# An antibody Fv against an archaeal Roadblock/LAMTOR2 protein

The starting design is an antibody Fv that sits with both its heavy chain (HC) and light chain (LC) against an archaeal Roadblock/LAMTOR2 domain-containing protein. All structures and binding outcomes here come from computation, not experiment.

Starting design: VH: EVQLLESGGGLVQPGGSLRLSCAASGFTFSDYTMSWVRQAPGKGLEWVSSISGIRGLTYYADSVKGRFTISRDNSKNTLYLQMNSLRAEDTAVYYCARTGLGTVGGRVSSRVWGQGTTVTVSS VL: QAVLTQPASLSASPGASASLTCTLRSGLSFDIYIIYWYQQKPGSPPQYLLRYFSDESKQQGSGVPSRFSGSKDASANAGILLISGLQSEDEADYYCMIFHGNSEVFGGGTKLTVL

Target: MIEAALRTLTSTEEVQTVHFLEKDGFVIYAHGEEPVEEATTNMTRWQTLIETAEEKAMITLVMEHGYVILHPVGTRMLVVKCNRMANLGAIRTAIREVHWPA

Backbone model:
């Protein structure tokens, strides 16, 4: 159900990871691989941004090697990491068009 | 090692006030949402209030809104609960709790509970 | 109406299995909730056992024996804590919890007796 809703994103070549997080940071759904050292650092950052993103804004972070897009879904968070070749407009649109199960 | 130690409980009259503290150690305090959860004698667990790590966003159970104030001092690694207009039904053991964190494919921290401090509201 | 309902008590024999239920209020669906489970022994604070969303997304607490497991029963709109190979030290109160909006919601707890 969640996997099917995210198929457009997970099928996109430039998308490296897709994570769906509970408000406590627990990973509900994961696609792709993330380096171990970055996972620990990113968890702290995502926890902080989960607090902020309850204000409904999609946030795009420009990183050294690509982009991280954070999208609030109720009290939860969708995190999409993609490389520098990504079409951000297309990816942001695909994120907005996800049909979330009730 | 992660430790949470509550203090400030005691006997207080109805309508009185009390301030609980929870001293935290063994983890980066500002990274975590903290909660107060209480348990009346012979009863179940009841969430009271939560406060987020850095932004300090607060949330309260309906039963305590307007009477209790949660706060934190990240420089002192301490969580607080200011309890005003106390009632007999506020009598309980009050637990300090830290949220758990999860990681993709990595280690997952567990929710940690303190040992509790007892509040008795009685004439 | 309570958001989470647990039976007040349950008894089972040593070596048997116990299935503890945590039922979500009608009108809400467990499909979208993570269920958190806690054990509490007399005179002690609660301790985290595990959380369960799906077989692909679950987490056992550190040091919690594998005979503790979580699941969901869609037909009953319930979370399940299964304890197999019951031991006398499993006699305790068990609470379920969910995040419901910005609140933490606990069930009323089940007292498990091992006889």

Numbering is sequential along each chain; residues without HC or LC belong to the target. The LC covers the loop from Glu22 to Val27 and nearby Ile2, Ile28 and Arg76, while the HC reaches helical Thr44 and Glu51. Each trial is compared with the parent sequence, the best design so far.

## The loop and its surroundings

HC Thr103 grazes Met43, and LC Tyr33 grazes Arg76. What do HC T103M and LC Y33D do together?

Result: The pair is expected to hurt greatly. No reliable pose emerges, and neither mutation can be blamed separately.

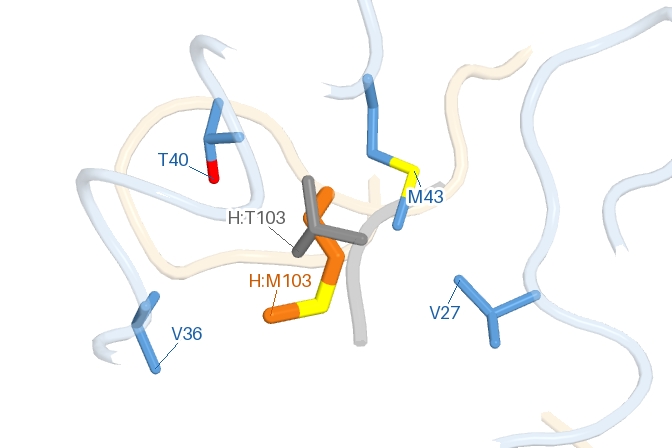
HC T103M near Val27, Val36, Thr40 and Met43, with the old side chain gray, the new one orange and target residues blue. Only one of the repeated predictions is pictured each time, with dashes for its possible hydrogen bonds; the description keeps to bonds found in a majority of the models.

LC Ile34 rests against Glu22, Phe26 and Ile28. How does the aromatic ring of LC I34F fare?

Result: It is expected to hurt badly, and the Fv's placement becomes uncertain. The ring is probably too bulky for this space.

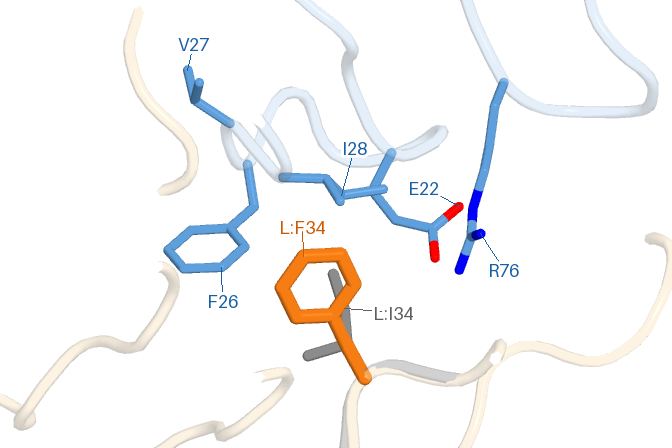
LC I34F, overlaid on the parent pose, with Glu22, Phe26, Val27, Ile28 and Arg76.

LC Phe53 lies against Ile2 and Ile28. What follows from LC F53S?

Result: This mutation is expected to hurt severely, leaving no dependable pose. A small, polar serine presumably cannot cover the two hydrophobic isoleucines.

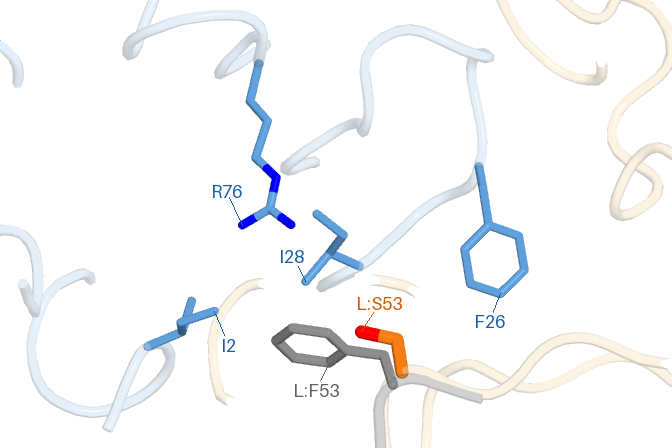
LC F53S, overlaid on the parent pose, with Ile2, Phe26, Ile28 and Arg76.

LC Gly101 brushes Lys23 and Thr75. What happens when LC G101Y adds a side chain?

Result: Tyrosine is expected to hurt greatly. Its contacts are uncertain, but it may crowd the target or disturb a backbone turn suited to glycine.

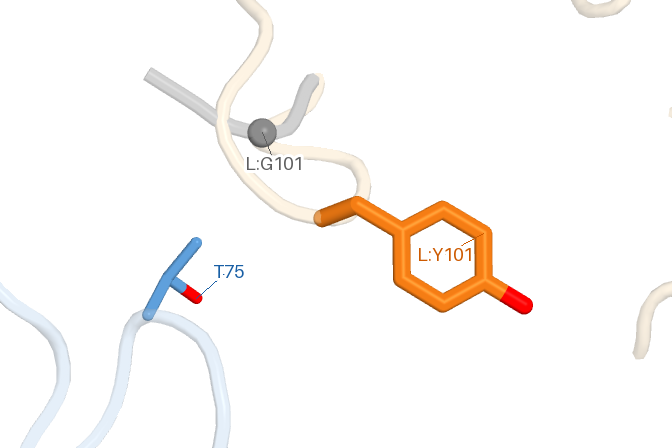
LC G101Y beside Thr75.

LC Arg51, a framework residue, forms a salt bridge with Asp24 and leans on Phe26. How does LC R51W compare?

Result: The swap is expected to hurt badly, with no convincing placement. Tryptophan cannot pair with Asp24's charge, a likely cost.

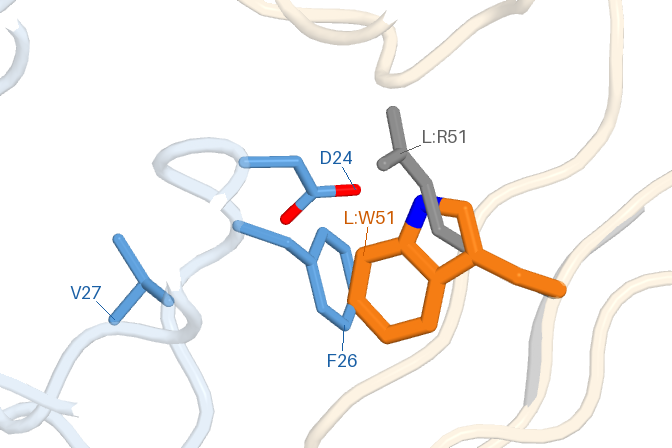
LC R51W, overlaid on the parent pose, with Asp24, Phe26 and Val27.

What if LC I34D puts an acid where isoleucine meets Glu22, Phe26 and Ile28?

Result: Aspartate is expected to hurt severely. The pose is unresolved, but a negative charge probably suits neither the hydrophobic neighbors nor acidic Glu22.

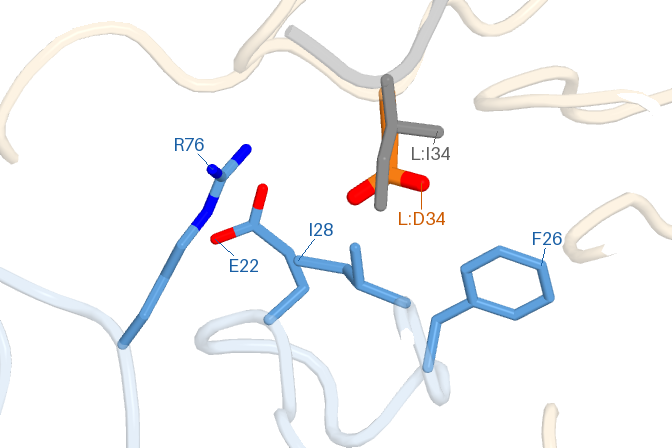
LC I34D, overlaid on the parent pose, with Glu22, Phe26, Ile28 and Arg76.

## The Glu51 helix and the Lys23 edge

HC Ile54 lightly touches Thr48 and Glu51, as LC Asn102 does Lys23 and Thr75. What comes of HC I54T with LC N102D?

Result: Together they are expected to hurt. HC Thr54 grazes only Thr48, and LC Asp102 grazes Lys23 and Lys56. HC Arg55 loses its backbone hydrogen bond to Glu51, and LC Gln59 loses its packing against Phe26. These losses may outweigh new contacts from HC Val108 to Phe26 and LC Phe99 to Thr75, though the two mutations cannot be separated.

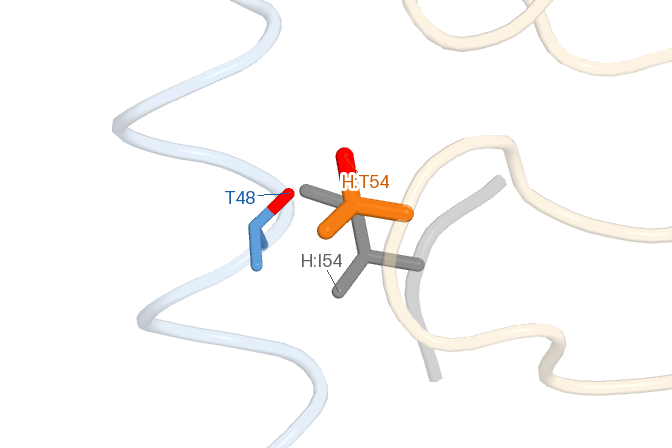
HC I54T beside Thr48.

LC Phe99 lies along Glu22, Lys23 and Asp24. How does a different ring, LC F99H, behave?

Result: Histidine is expected to hurt, and its position is unclear. The smaller, more polar ring may cover the loop less well.

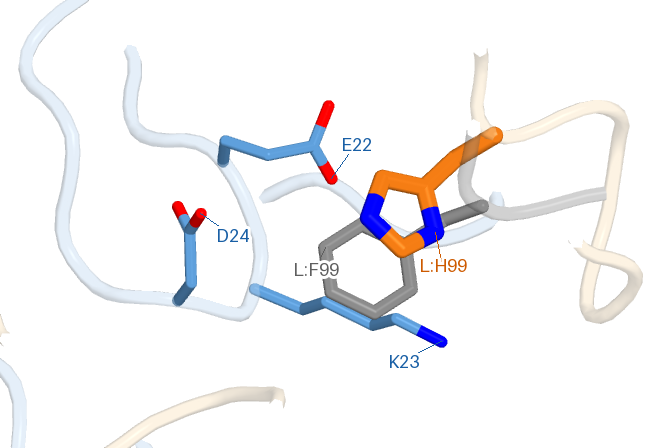
LC F99H with Glu22, Lys23 and Asp24.

What does LC G101W do where glycine skims Lys23 and Thr75?

Result: It is expected to hurt, giving no trustworthy pose. As with tyrosine, bulk or lost backbone freedom may be responsible.

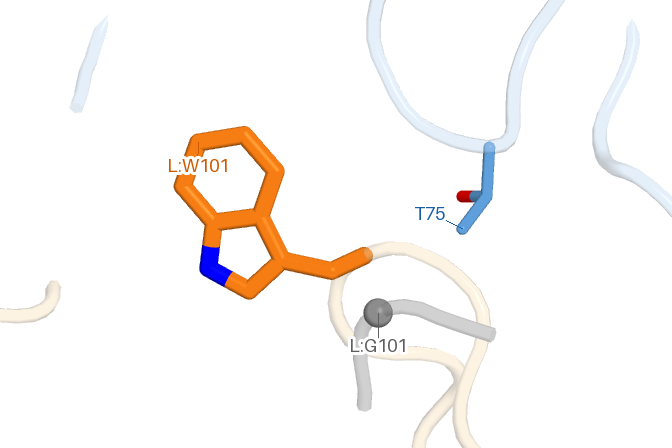
LC G101W beside Thr75.

Next door, LC Asn102 just reaches the same two residues. What about LC N102Y?

Result: This one is expected to hurt greatly. Crowding is plausible, but there is no reliable structure to explain the loss.

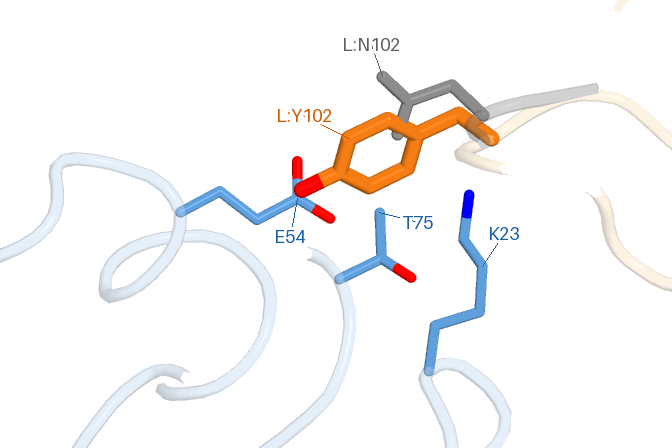
LC N102Y, overlaid on the parent pose, with Lys23, Glu54 and Thr75.

HC Arg55 hydrogen-bonds through its backbone to Glu51, while LC Ser57 bonds to Val27's backbone and contacts Ile28. How do HC R55K and LC S57D fare?

Result: The combination is expected to hurt badly, and the pose is uncertain. Aspartate lacks serine's hydrogen-bond donor, which may matter, but either mutation could be responsible.

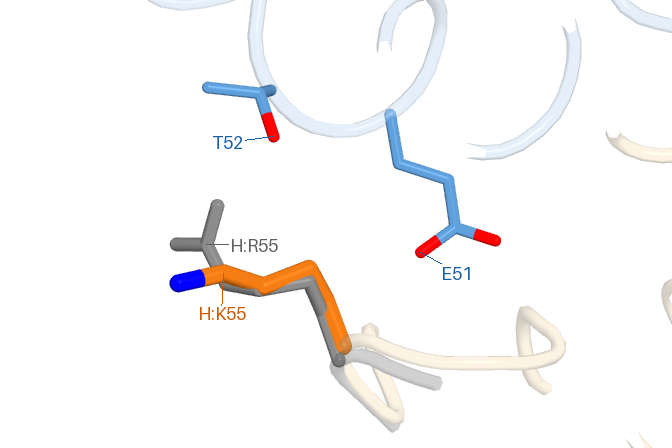
HC R55K, overlaid on the parent pose, with Glu51 and Thr52.

## The target's termini, helix and loop

LC Ile32 touches Ala102, and its backbone hydrogen-bonds to Arg76. What does LC I32M change?

Result: Methionine is expected to help, and it joins the parent sequence. It keeps the Arg76 bond and now nestles against Ile2 and Pro101. Its longer, flexible side chain seems to reach a hydrophobic patch where the target's two ends meet.

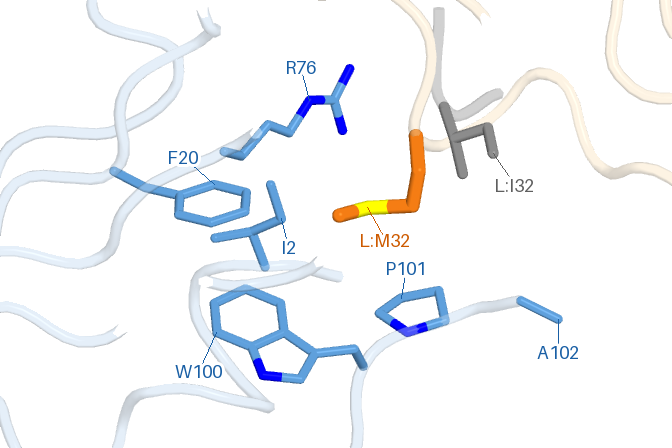
LC I32M with Ile2, Phe20, Arg76, Trp100, Pro101 and Ala102.

In this parent sequence, HC Ser52 rests against Glu51. What does the extra methyl group of HC S52T do?

Result: The mutation is expected to help and is carried forward. HC Thr52 both contacts Glu51 and hydrogen-bonds to it, perhaps because branching holds its hydroxyl in position.

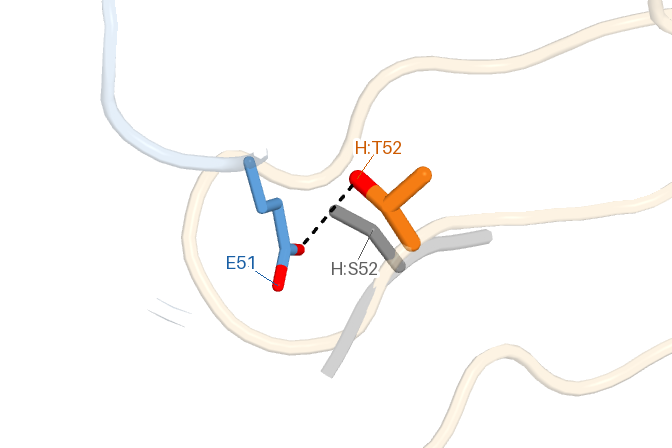
HC S52T beside Glu51.

HC Val104 grazes Thr40, while LC Tyr36 lies against Asp24 and hydrogen-bonds to it. What happens with HC V104I and LC Y36K?

Result: These two are expected to hurt severely, with no settled pose. Although lysine complements Asp24's charge, it may not replace tyrosine's ring and hydroxyl; the HC mutation could also contribute.

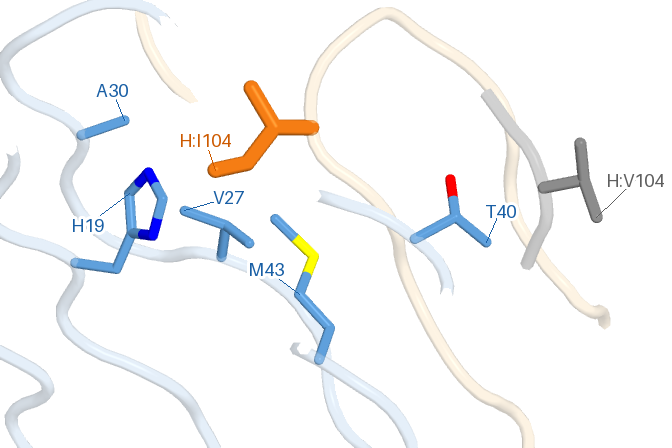
HC V104I, overlaid on the parent pose, with His19, Val27, Ala30, Thr40 and Met43.

LC Met32 contacts Ile2 and Pro101, with its backbone bonded to Arg76. How does the similarly hydrophobic LC M32L compare?

Result: Leucine is expected to hurt greatly, and its contacts cannot be assigned. Both branched residues tested here trail methionine, suggesting that shape matters beyond hydrophobicity.

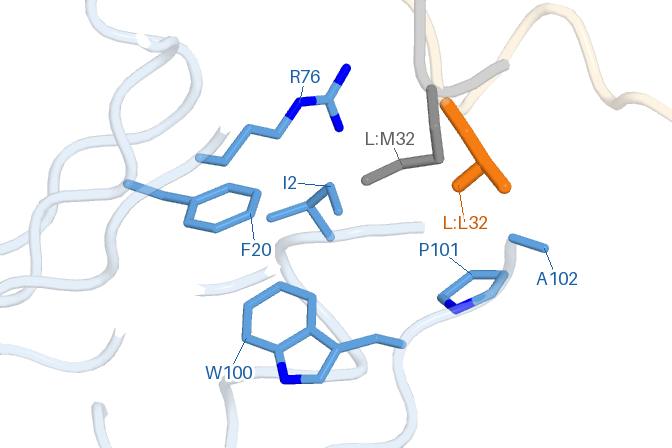
LC M32L with Ile2, Phe20, Arg76, Trp100, Pro101 and Ala102.

LC Ile34 meets Glu22, Phe26 and Ile28, and LC Phe99 spans Glu22 to Asp24. What if LC I34V shrinks one while LC F99W enlarges the other?

Result: The pair is expected to help, and both are kept. LC Val34 retains Phe26 and Ile28, while LC Trp99 covers Glu22 and Lys23. LC Asn102 gains a hydrogen bond to Lys23, and LC Ser57 loses a contact with Phe26. Valine may make room for the larger ring, but neither mutation is tested alone.

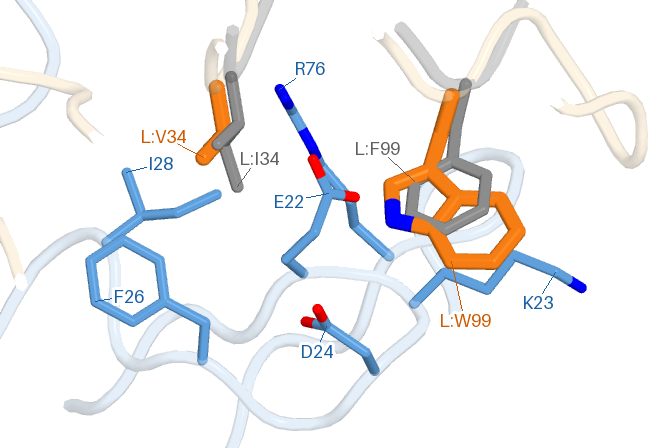
LC I34V and LC F99W with Glu22, Lys23, Asp24, Phe26, Ile28 and Arg76.

## The whole interface

The best design carries HC S52T, LC I32M, LC I34V and LC F99W, which together are expected to help greatly relative to the start.

Final design: VH: EVQLLESGGGLVQPGGSLRLSCAASGFTFSDYTMSWVRQAPGKGLEWVSSITGIRGLTYYADSVKGRFTISRDNSKNTLYLQMNSLRAEDTAVYYCARTGLGTVGGRVSSRVWGQGTTVTVSS VL: QAVLTQPASLSASPGASASLTCTLRSGLSFDMYVIYWYQQKPGSPPQYLLRYFSDESKQQGSGVPSRFSGSKDASANAGILLISGLQSEDEADYYCMIWHGNSEVFGGGTKLTVL

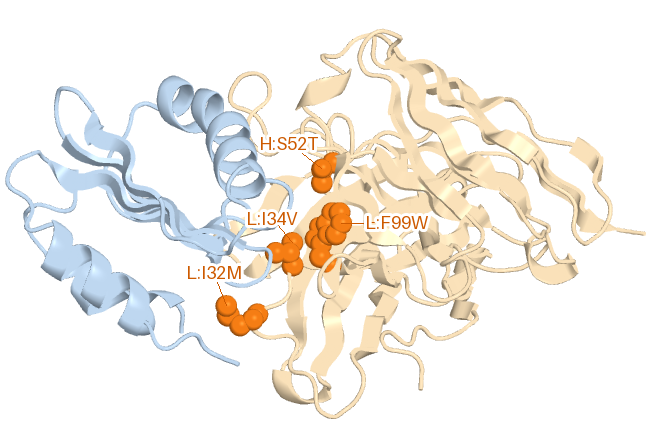
The final complex, with the target pale blue, the binder pale orange and side chains that differ from the start as orange spheres.

What does this target want from a binder? The predictions favor polar partners for Asp24 beside closely fitted hydrophobic contacts. LC Arg51 supplies the positive charge and LC Tyr36 the hydroxyl. Aromatic LC Phe53 covers Ile2 and Ile28, and small LC Ser57 hydrogen-bonds to the target's backbone. A compact aliphatic residue at LC 34, paired with a broad aromatic at LC 99, suits the loop. Farther out, the models prefer flexible methionine at LC 32 and threonine at HC 52, facing Glu51.

They disfavor phenylalanine or aspartate at LC 34, leucine at LC 32, histidine at LC 99, large rings at LC 101 or 102, and giving up LC Arg51 or LC Phe53. Even a residue that scarcely reaches the target may have little room to grow.